The site on the FAD assembly factor SdhE from Candidatus Pelagibacter poses a mixed chemical problem: its helices and loops set greasy side chains right beside acidic and polar ones. An antibody Fv has to cover the first kind without burying the others unpartnered. Every structure and binding effect here is a model's prediction, and none is an experimental finding.

Target sequence: MNEISILKKKIIYIAQHRGIKEMDILLSEFVKKYLDELTSIELNDLYEFLQHNDNNIFDWYNNKISLPSNSITSRLKNFKI

Starting Fv: VH: EVQLQQSGAELVKPGASVKLSCTASGFTLIGYYVHWVKQRPEKGLEWIGRIHMGDGTTKYDPKFQDKATITADTSSNTAYLQLSSLTSEDTAVYYCAGQLDEKFQYWGQGTTLTVSS VL: DIQMTQSPASLSASVGETVTITCRASGNVFALLAWYQQKQGKSPQLLVYNGNNLLDGVPSRFSGSGSGTQYSLKINSLQPEDFGSYYCQHLFGFPFTFGGGTKLEIK

Predicted complex (target, then binder):
């Protein structure tokens, strides 16, 4: 499916172009490992999550704030480089 | 046999609240999203929102954010839709649908809500 | 919000004919799109998911196609049980809006 491949490339680009080095590394390594096995609901939920700004994602990952959960957030929260 | 069973028809007055239910039999809803969908005859299908049955997280269409509250009770394998401050615009059939992965494969039979003075 | 424009709103056809129903999205939905059939007085039933994947048990005379903002459901060789209403729904972003529906009636 060429359309899903286009969405995946968009997700990869967003993950690799963050304003915080720690988030760039974390999100890049996460998509490298998991992106190809994600379902459509997980891809959509990952795309939505990546719209949060880097400071919020960083603070969320380090348990300083909460963000809304979805199908991908538990796996991302537990992901270790 | 896998099915979603919805609560029976409701006739209510304007200004009241109502709580509709959607119970799975033949499978557990843990791991599913349950979605609620409104249907009025001339308006087609409208997505209200969803809940993840395992952790209770929700997402709503903004149009329904102040009208609808979606909850779940995993011990009874049931999702709920509460509608508040009812008006004639809330008269509709309400469906629940179970989603695993990308498919809205399981649908309840629908609950007719009539809001009438 | 992505809006779905479905056409035609109604369609009359005879058994044995081939029909096509279309949905246009106001933004790219990346084939995250489903098609449903709803018979009079019944709940919707999934036919196609992810744009072109036919749900197991759905007759092969149904097919989905499209990309980007343009999607179609084709029904080859209509059968008496195919008459009813059809809806598309996108599943990219939120809310998950439906098309306005197509009522397929026997001629």

H: and L: mark the binder's heavy and light chains, unprefixed residues are the target's, and numbering is sequential along each chain. Each variant is built on and compared with the incumbent, the best design so far.

Q: True or false: L:F92Y + L:F94E is predicted to favor binding.

A: False; it is strongly disfavored and has no reliable pose. In CDR-L3, L:F92 lies against L7 and Y47, and L:F94 against E48. A hydroxyl may suit the first greasy contact poorly, and a glutamate may repel E48.

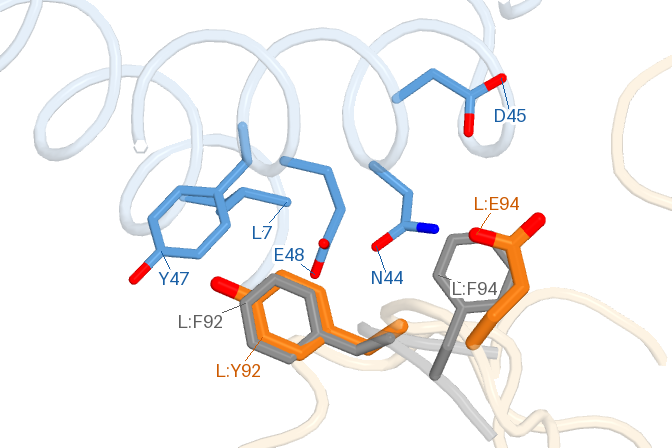
L:F92Y + L:F94E laid onto the earlier pose near L7, Y47 and E48, with old side chains gray, new ones orange and target residues blue. In every panel, a dashed line is a polar contact in that particular model; the discussion ignores those that don't recur across predictions.

Q: In what direction, if any, would H:D55E + H:T57S move predicted binding?

A: Upward, making this the incumbent. In CDR-H2, H:T57 rests against S69, whereas serine hydrogen-bonds to its backbone. H:D55 only grazes S69, and the longer glutamate also brushes N70. The new bond may help, though neither edit is tested alone.

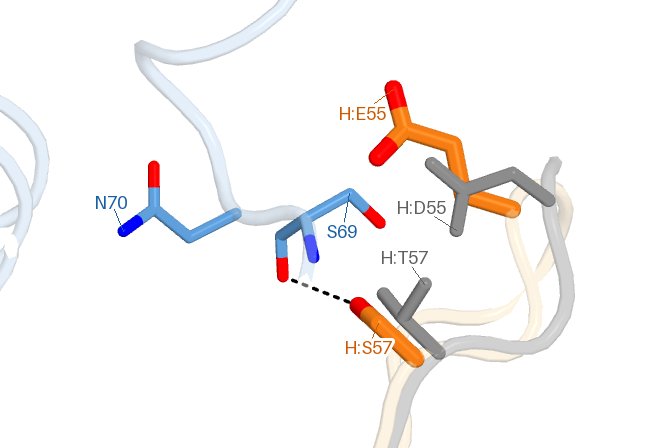
H:D55E + H:T57S beside S69 and N70.

Q: Is the L:L91S variant expected to hold the target as well as before?

A: No, less well, so it is dropped. The CDR-L3 leucine hardly reaches N44. The serine variant makes a backbone hydrogen bond there, but L:N50 loses its bond to S40. Removing hydrophobic bulk may unsettle the neighboring loops.

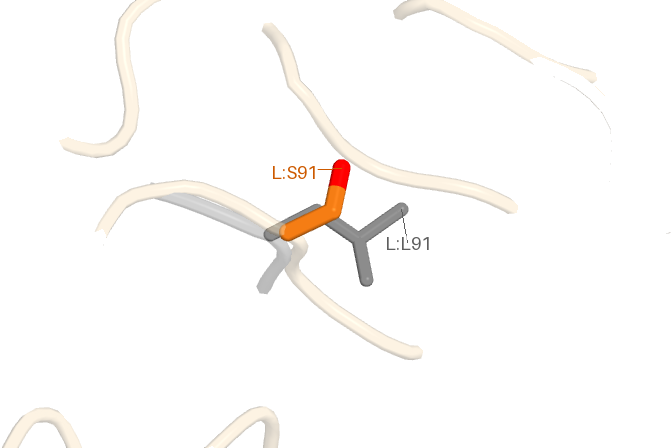
L:L91S, with no target residue close enough to draw.

Q: Would L:G93S + L:F94K cost the binder grip in the model?

A: Yes, a great deal, and its placement becomes uncertain. L:G93 hydrogen-bonds to N44 through its backbone, perhaps in a geometry that needs glycine. Lysine could in principle pair with E48, but it gives up the ring that lies against that residue.

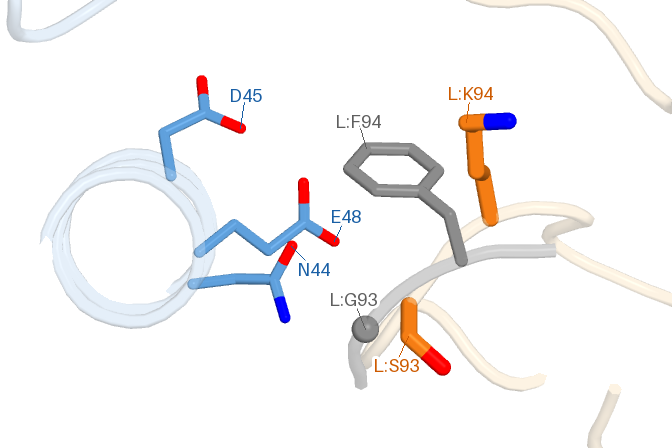
L:G93S + L:F94K near N44, D45 and E48.

Q: Were the binder to carry H:Y33E + L:G93K, how would it likely fare?

A: Far worse, by prediction, with no dependable pose. H:Y33 in CDR-H1 touches I41 and hydrogen-bonds to D45 and the S71 backbone. Glutamate would bring like charge toward D45, while lysine may crowd the backbone bond from L:G93 to N44.

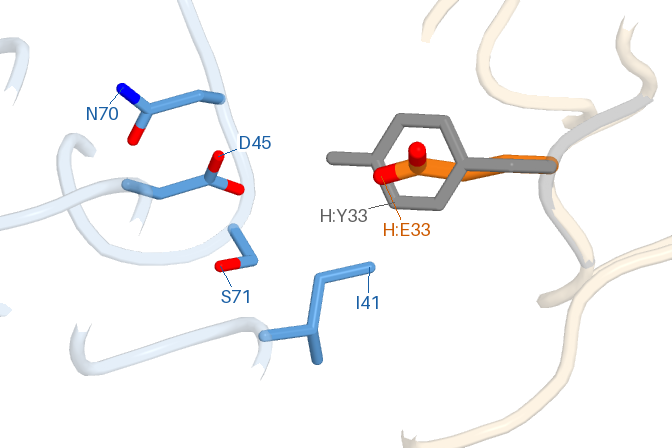
H:Y33E laid onto the earlier pose near I41, D45 and S71.

Q: Is predicted binding gained or reduced with H:Q99K + H:E102D?

A: Sharply reduced, and the model cannot settle on a complex. In CDR-H3, H:Q99 leans on I41 and H:E102 just reaches S40. Lysine may place a charge against a hydrophobic side chain, and the shorter aspartate may fall short of S40.

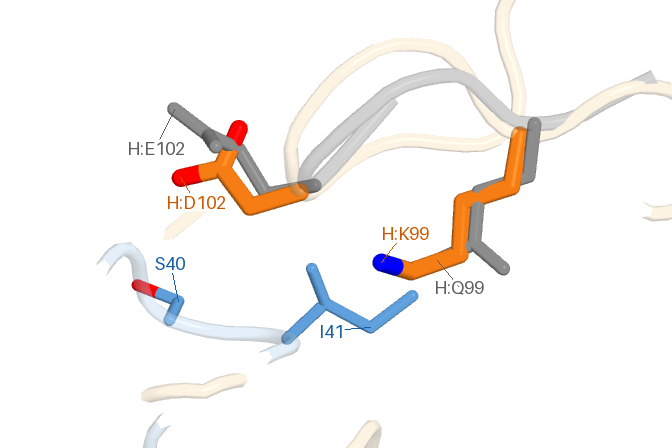
H:Q99K + H:E102D laid onto the earlier pose near S40 and I41.

Q: True or false: H:L100K + L:L91F is predicted to favor binding.

A: True, by a wide margin, and both edits carry forward. The leucine at L:91 only skims N44, but the larger phenylalanine reaches I41, a natural hydrophobic partner. H:E102 gains contact with T39 and L:N50 with I4, while H:Y33 leaves I41. Neither residue at H:100 in CDR-H3 touches the target steadily, so the ring is the more visible explanation, though unproven.

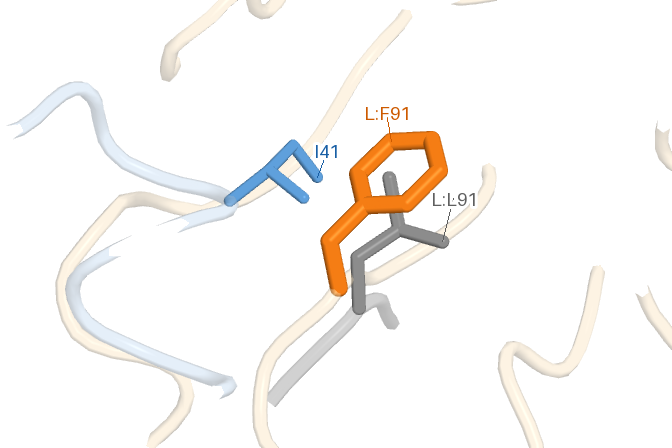
L:L91F beside I41.

Q: Which way, if any, would H:I30T + H:D101N move computed binding?

A: Steeply downward. H:30 in CDR-H1 makes no lasting contact either way. H:D101 grazes I41, whereas asparagine settles against T39. Meanwhile H:E102 loses T39 and its hydrogen bond to S40, and L:N50 loses I4. Neutralizing the aspartate may rearrange CDR-H3 at its neighbor's expense.

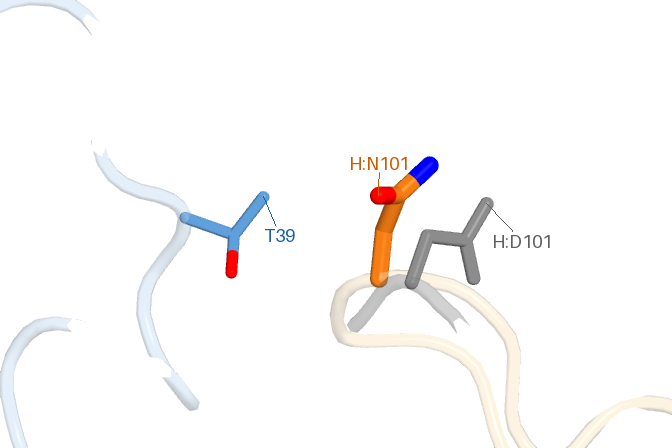
H:D101N beside T39.

Q: Does the modelled H:K59H + L:G93N variant hold on as well as the incumbent?

A: No, far less well, with no trustworthy pose. H:K59 in CDR-H2 forms a salt bridge with E48, which a shorter, mostly neutral histidine is unlikely to keep. Asparagine also adds a side chain where L:G93 bonds to N44.

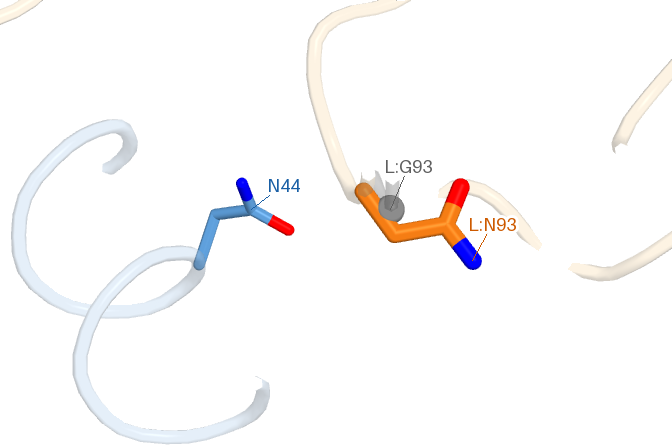
L:G93N laid onto the earlier pose beside N44.

Q: If the L:F30Y + L:L32S variant were made, would it be predicted to lose grip?

A: Yes, severely, and its position is in doubt. In CDR-L1, L:F30 covers I6 and L7, while L:L32 meets I4, L7 and S40. Both edits add polarity against a largely hydrophobic helix face, and serine probably leaves a gap too.

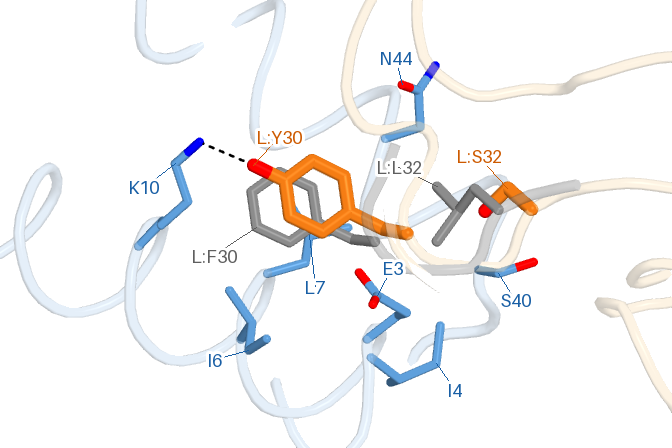
L:F30Y + L:L32S near I4, I6, L7 and S40.

Q: How would a binder carrying H:I30D be expected to fare?

A: Likely better, and it becomes the incumbent. Neither isoleucine nor aspartate keeps in touch with the target, so the contacts do not explain this gain.

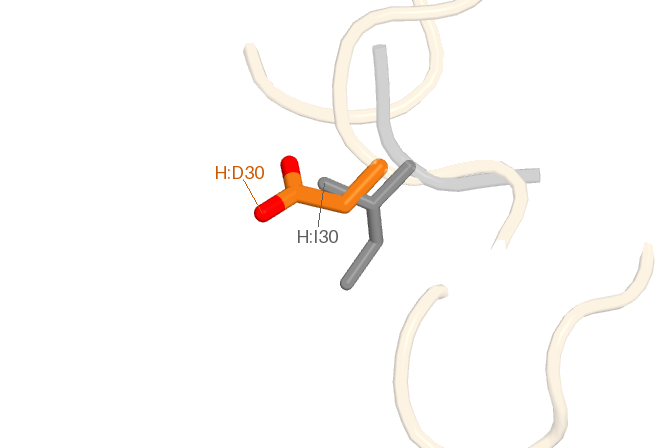
H:I30D, with no target residue near enough to show.

Q: Is modelled binding gained or reduced with H:Y33M + L:L32N?

A: Greatly reduced, with no convincing pose. H:Y33 now rests on S71 and bonds to its backbone, and methionine has no hydroxyl to offer. Asparagine is about the size of L:L32 but presents a polar amide to I4 and L7, probably a poor exchange.

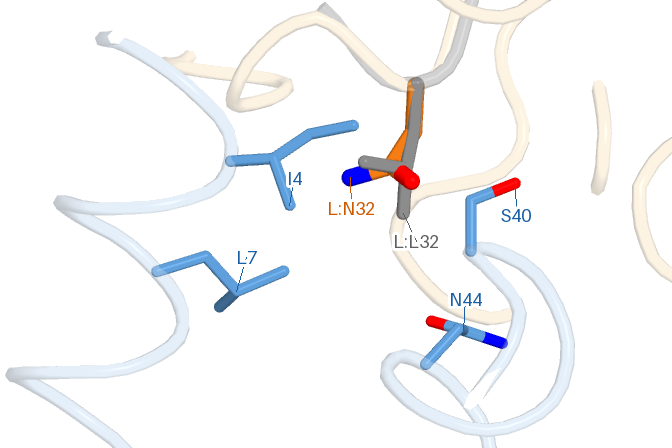
L:L32N laid onto the earlier pose near I4, L7 and S40.

Q: True or false: H:Y33S + L:F91H would favor predicted binding.

A: False; it falls far behind and cannot be placed reliably. Serine keeps a hydroxyl but presumably lacks the reach of H:Y33 toward S71. Histidine keeps a ring at L:91, though a more polar one to set against I41.

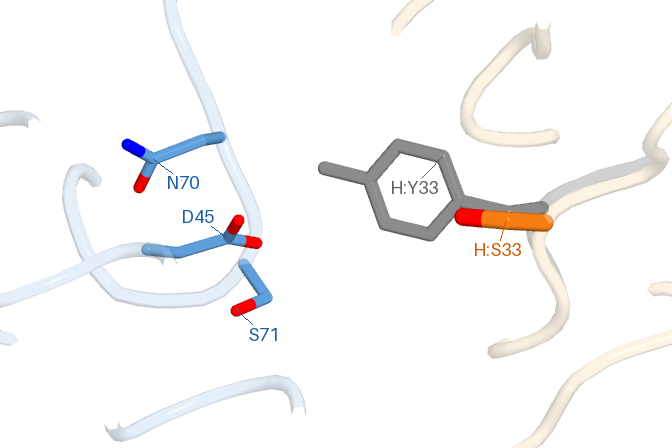
H:Y33S laid onto the earlier pose near D45, N70 and S71.

Q: In what direction, if any, would H:K103R + H:F104K + L:V29I + L:L55K move predicted binding?

A: Upward, and all four edits are kept. Of these positions only H:104 in CDR-H3 touches the target steadily, and lysine gives up its contact with I41. L:F91 and L:F96 also leave I41, and L:N52 leaves M1. In return H:Y33 regains I41, and both touches and hydrogen-bonds to D45. The interface seems to shift toward that tyrosine, but no single edit can take the credit.

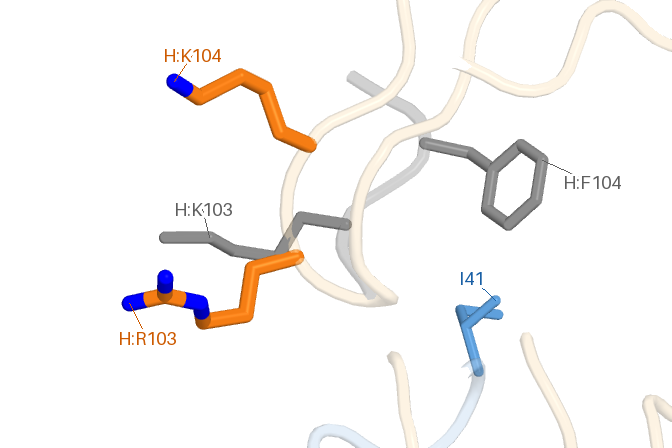
H:K103R + H:F104K near I41.

Q: Is the H:K100H + L:F92P variant predicted to hold on as well as before?

A: No, much less well, and no clear pose emerges. H:K100 only brushes I41, whereas L:F92 covers L7 and Y47. Proline removes that ring and constrains the backbone next to L:G93, making it the likelier cause.

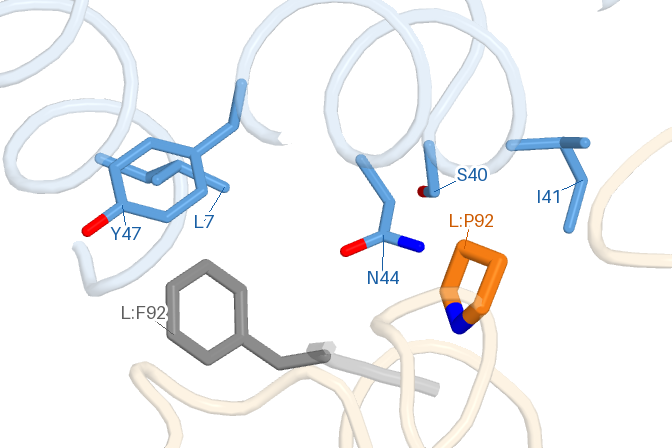
L:F92P laid onto the earlier pose near L7, N44 and Y47.

Q: Would H:H52Q + L:L32V + L:N50Y + L:G93Q loosen the computed grip?

A: Yes, drastically, leaving the pose unresolved. H:H52 in CDR-H2 merely skims N70 and S71, but the other edits change firmer contacts. Valine shortens the reach of L:32 toward I4 and L7. Tyrosine may be too bulky where L:N50 in CDR-L2 touches I4 and bonds to S40, and glutamine replaces the glycine facing N44.

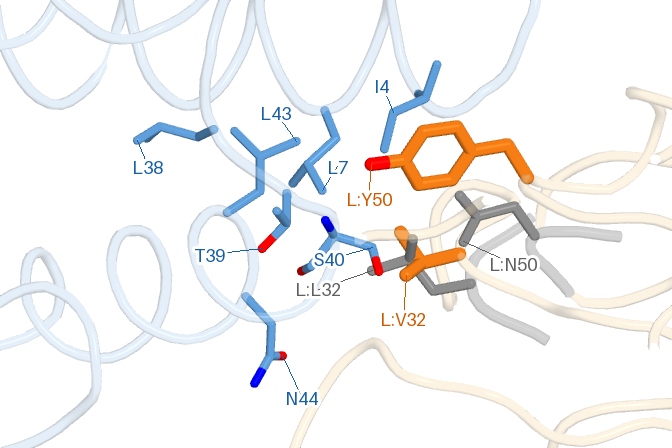
L:L32V + L:N50Y near I4, L7, S40 and N44.

Q: Were the binder to carry L:F30R + L:F91M, how would it fare in the model?

A: Far worse. Arginine abandons the phenylalanine's contacts with I6 and L7 and lies against K10, where like charges probably repel. L:91 only grazes N44 before and after. H:Y33 also loses some contact with D45, and L:L32 loses S40.

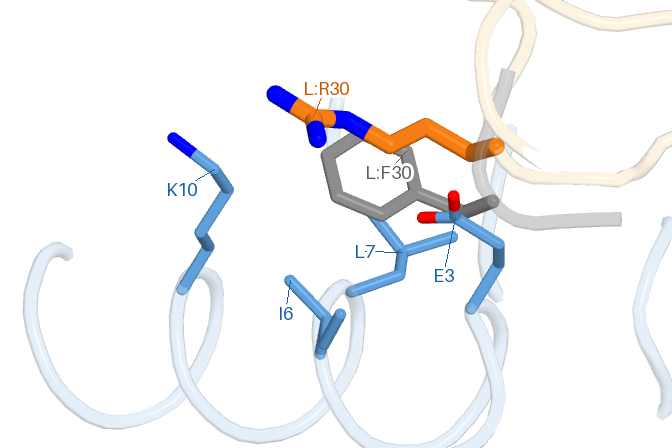
L:F30R near I6, L7 and K10.

The best design overall carries H:I30D + H:D55E + H:T57S + H:L100K + H:K103R + H:F104K + L:V29I + L:L55K + L:L91F. It is predicted to bind far better than the starting Fv, and its modelled interface is confident.

Final Fv: VH: EVQLQQSGAELVKPGASVKLSCTASGFTLDGYYVHWVKQRPEKGLEWIGRIHMGEGSTKYDPKFQDKATITADTSSNTAYLQLSSLTSEDTAVYYCAGQKDERKQYWGQGTTLTVSS VL: DIQMTQSPASLSASVGETVTITCRASGNIFALLAWYQQKQGKSPQLLVYNGNNLKDGVPSRFSGSGSGTQYSLKINSLQPEDFGSYYCQHFFGFPFTFGGGTKLEIK

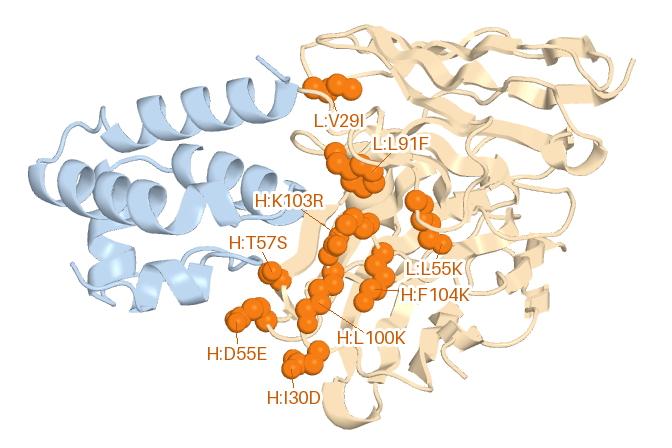
The whole final complex, with the target pale blue, the binder pale orange and side chains that differ from the start as orange spheres.

For this target, the predictions favor hydrophobic cover over I4, I6, L7 and Y47, supplied by L:F30, L:L32 and L:F92, with L:F94 against E48. They favor tyrosine at H:33, spanning I41, D45 and S71, alongside H:Q99 on I41 and the H:R50 salt bridge to D45. The polar sites take well-placed hydrogen bonds: H:E102 and L:N50 to S40, H:S57 to the S69 backbone, and the L:G93 backbone to N44. Phenylalanine appears to suit L:91, although its contact with I41 does not last.

The predictions argue against polar or smaller residues on the hydrophobic patch, any side chain at L:93, replacing H:Y33, and like charges near K10, D45 or E48. Most of these warnings come from combined edits, so they are firmer as a pattern than for any single position.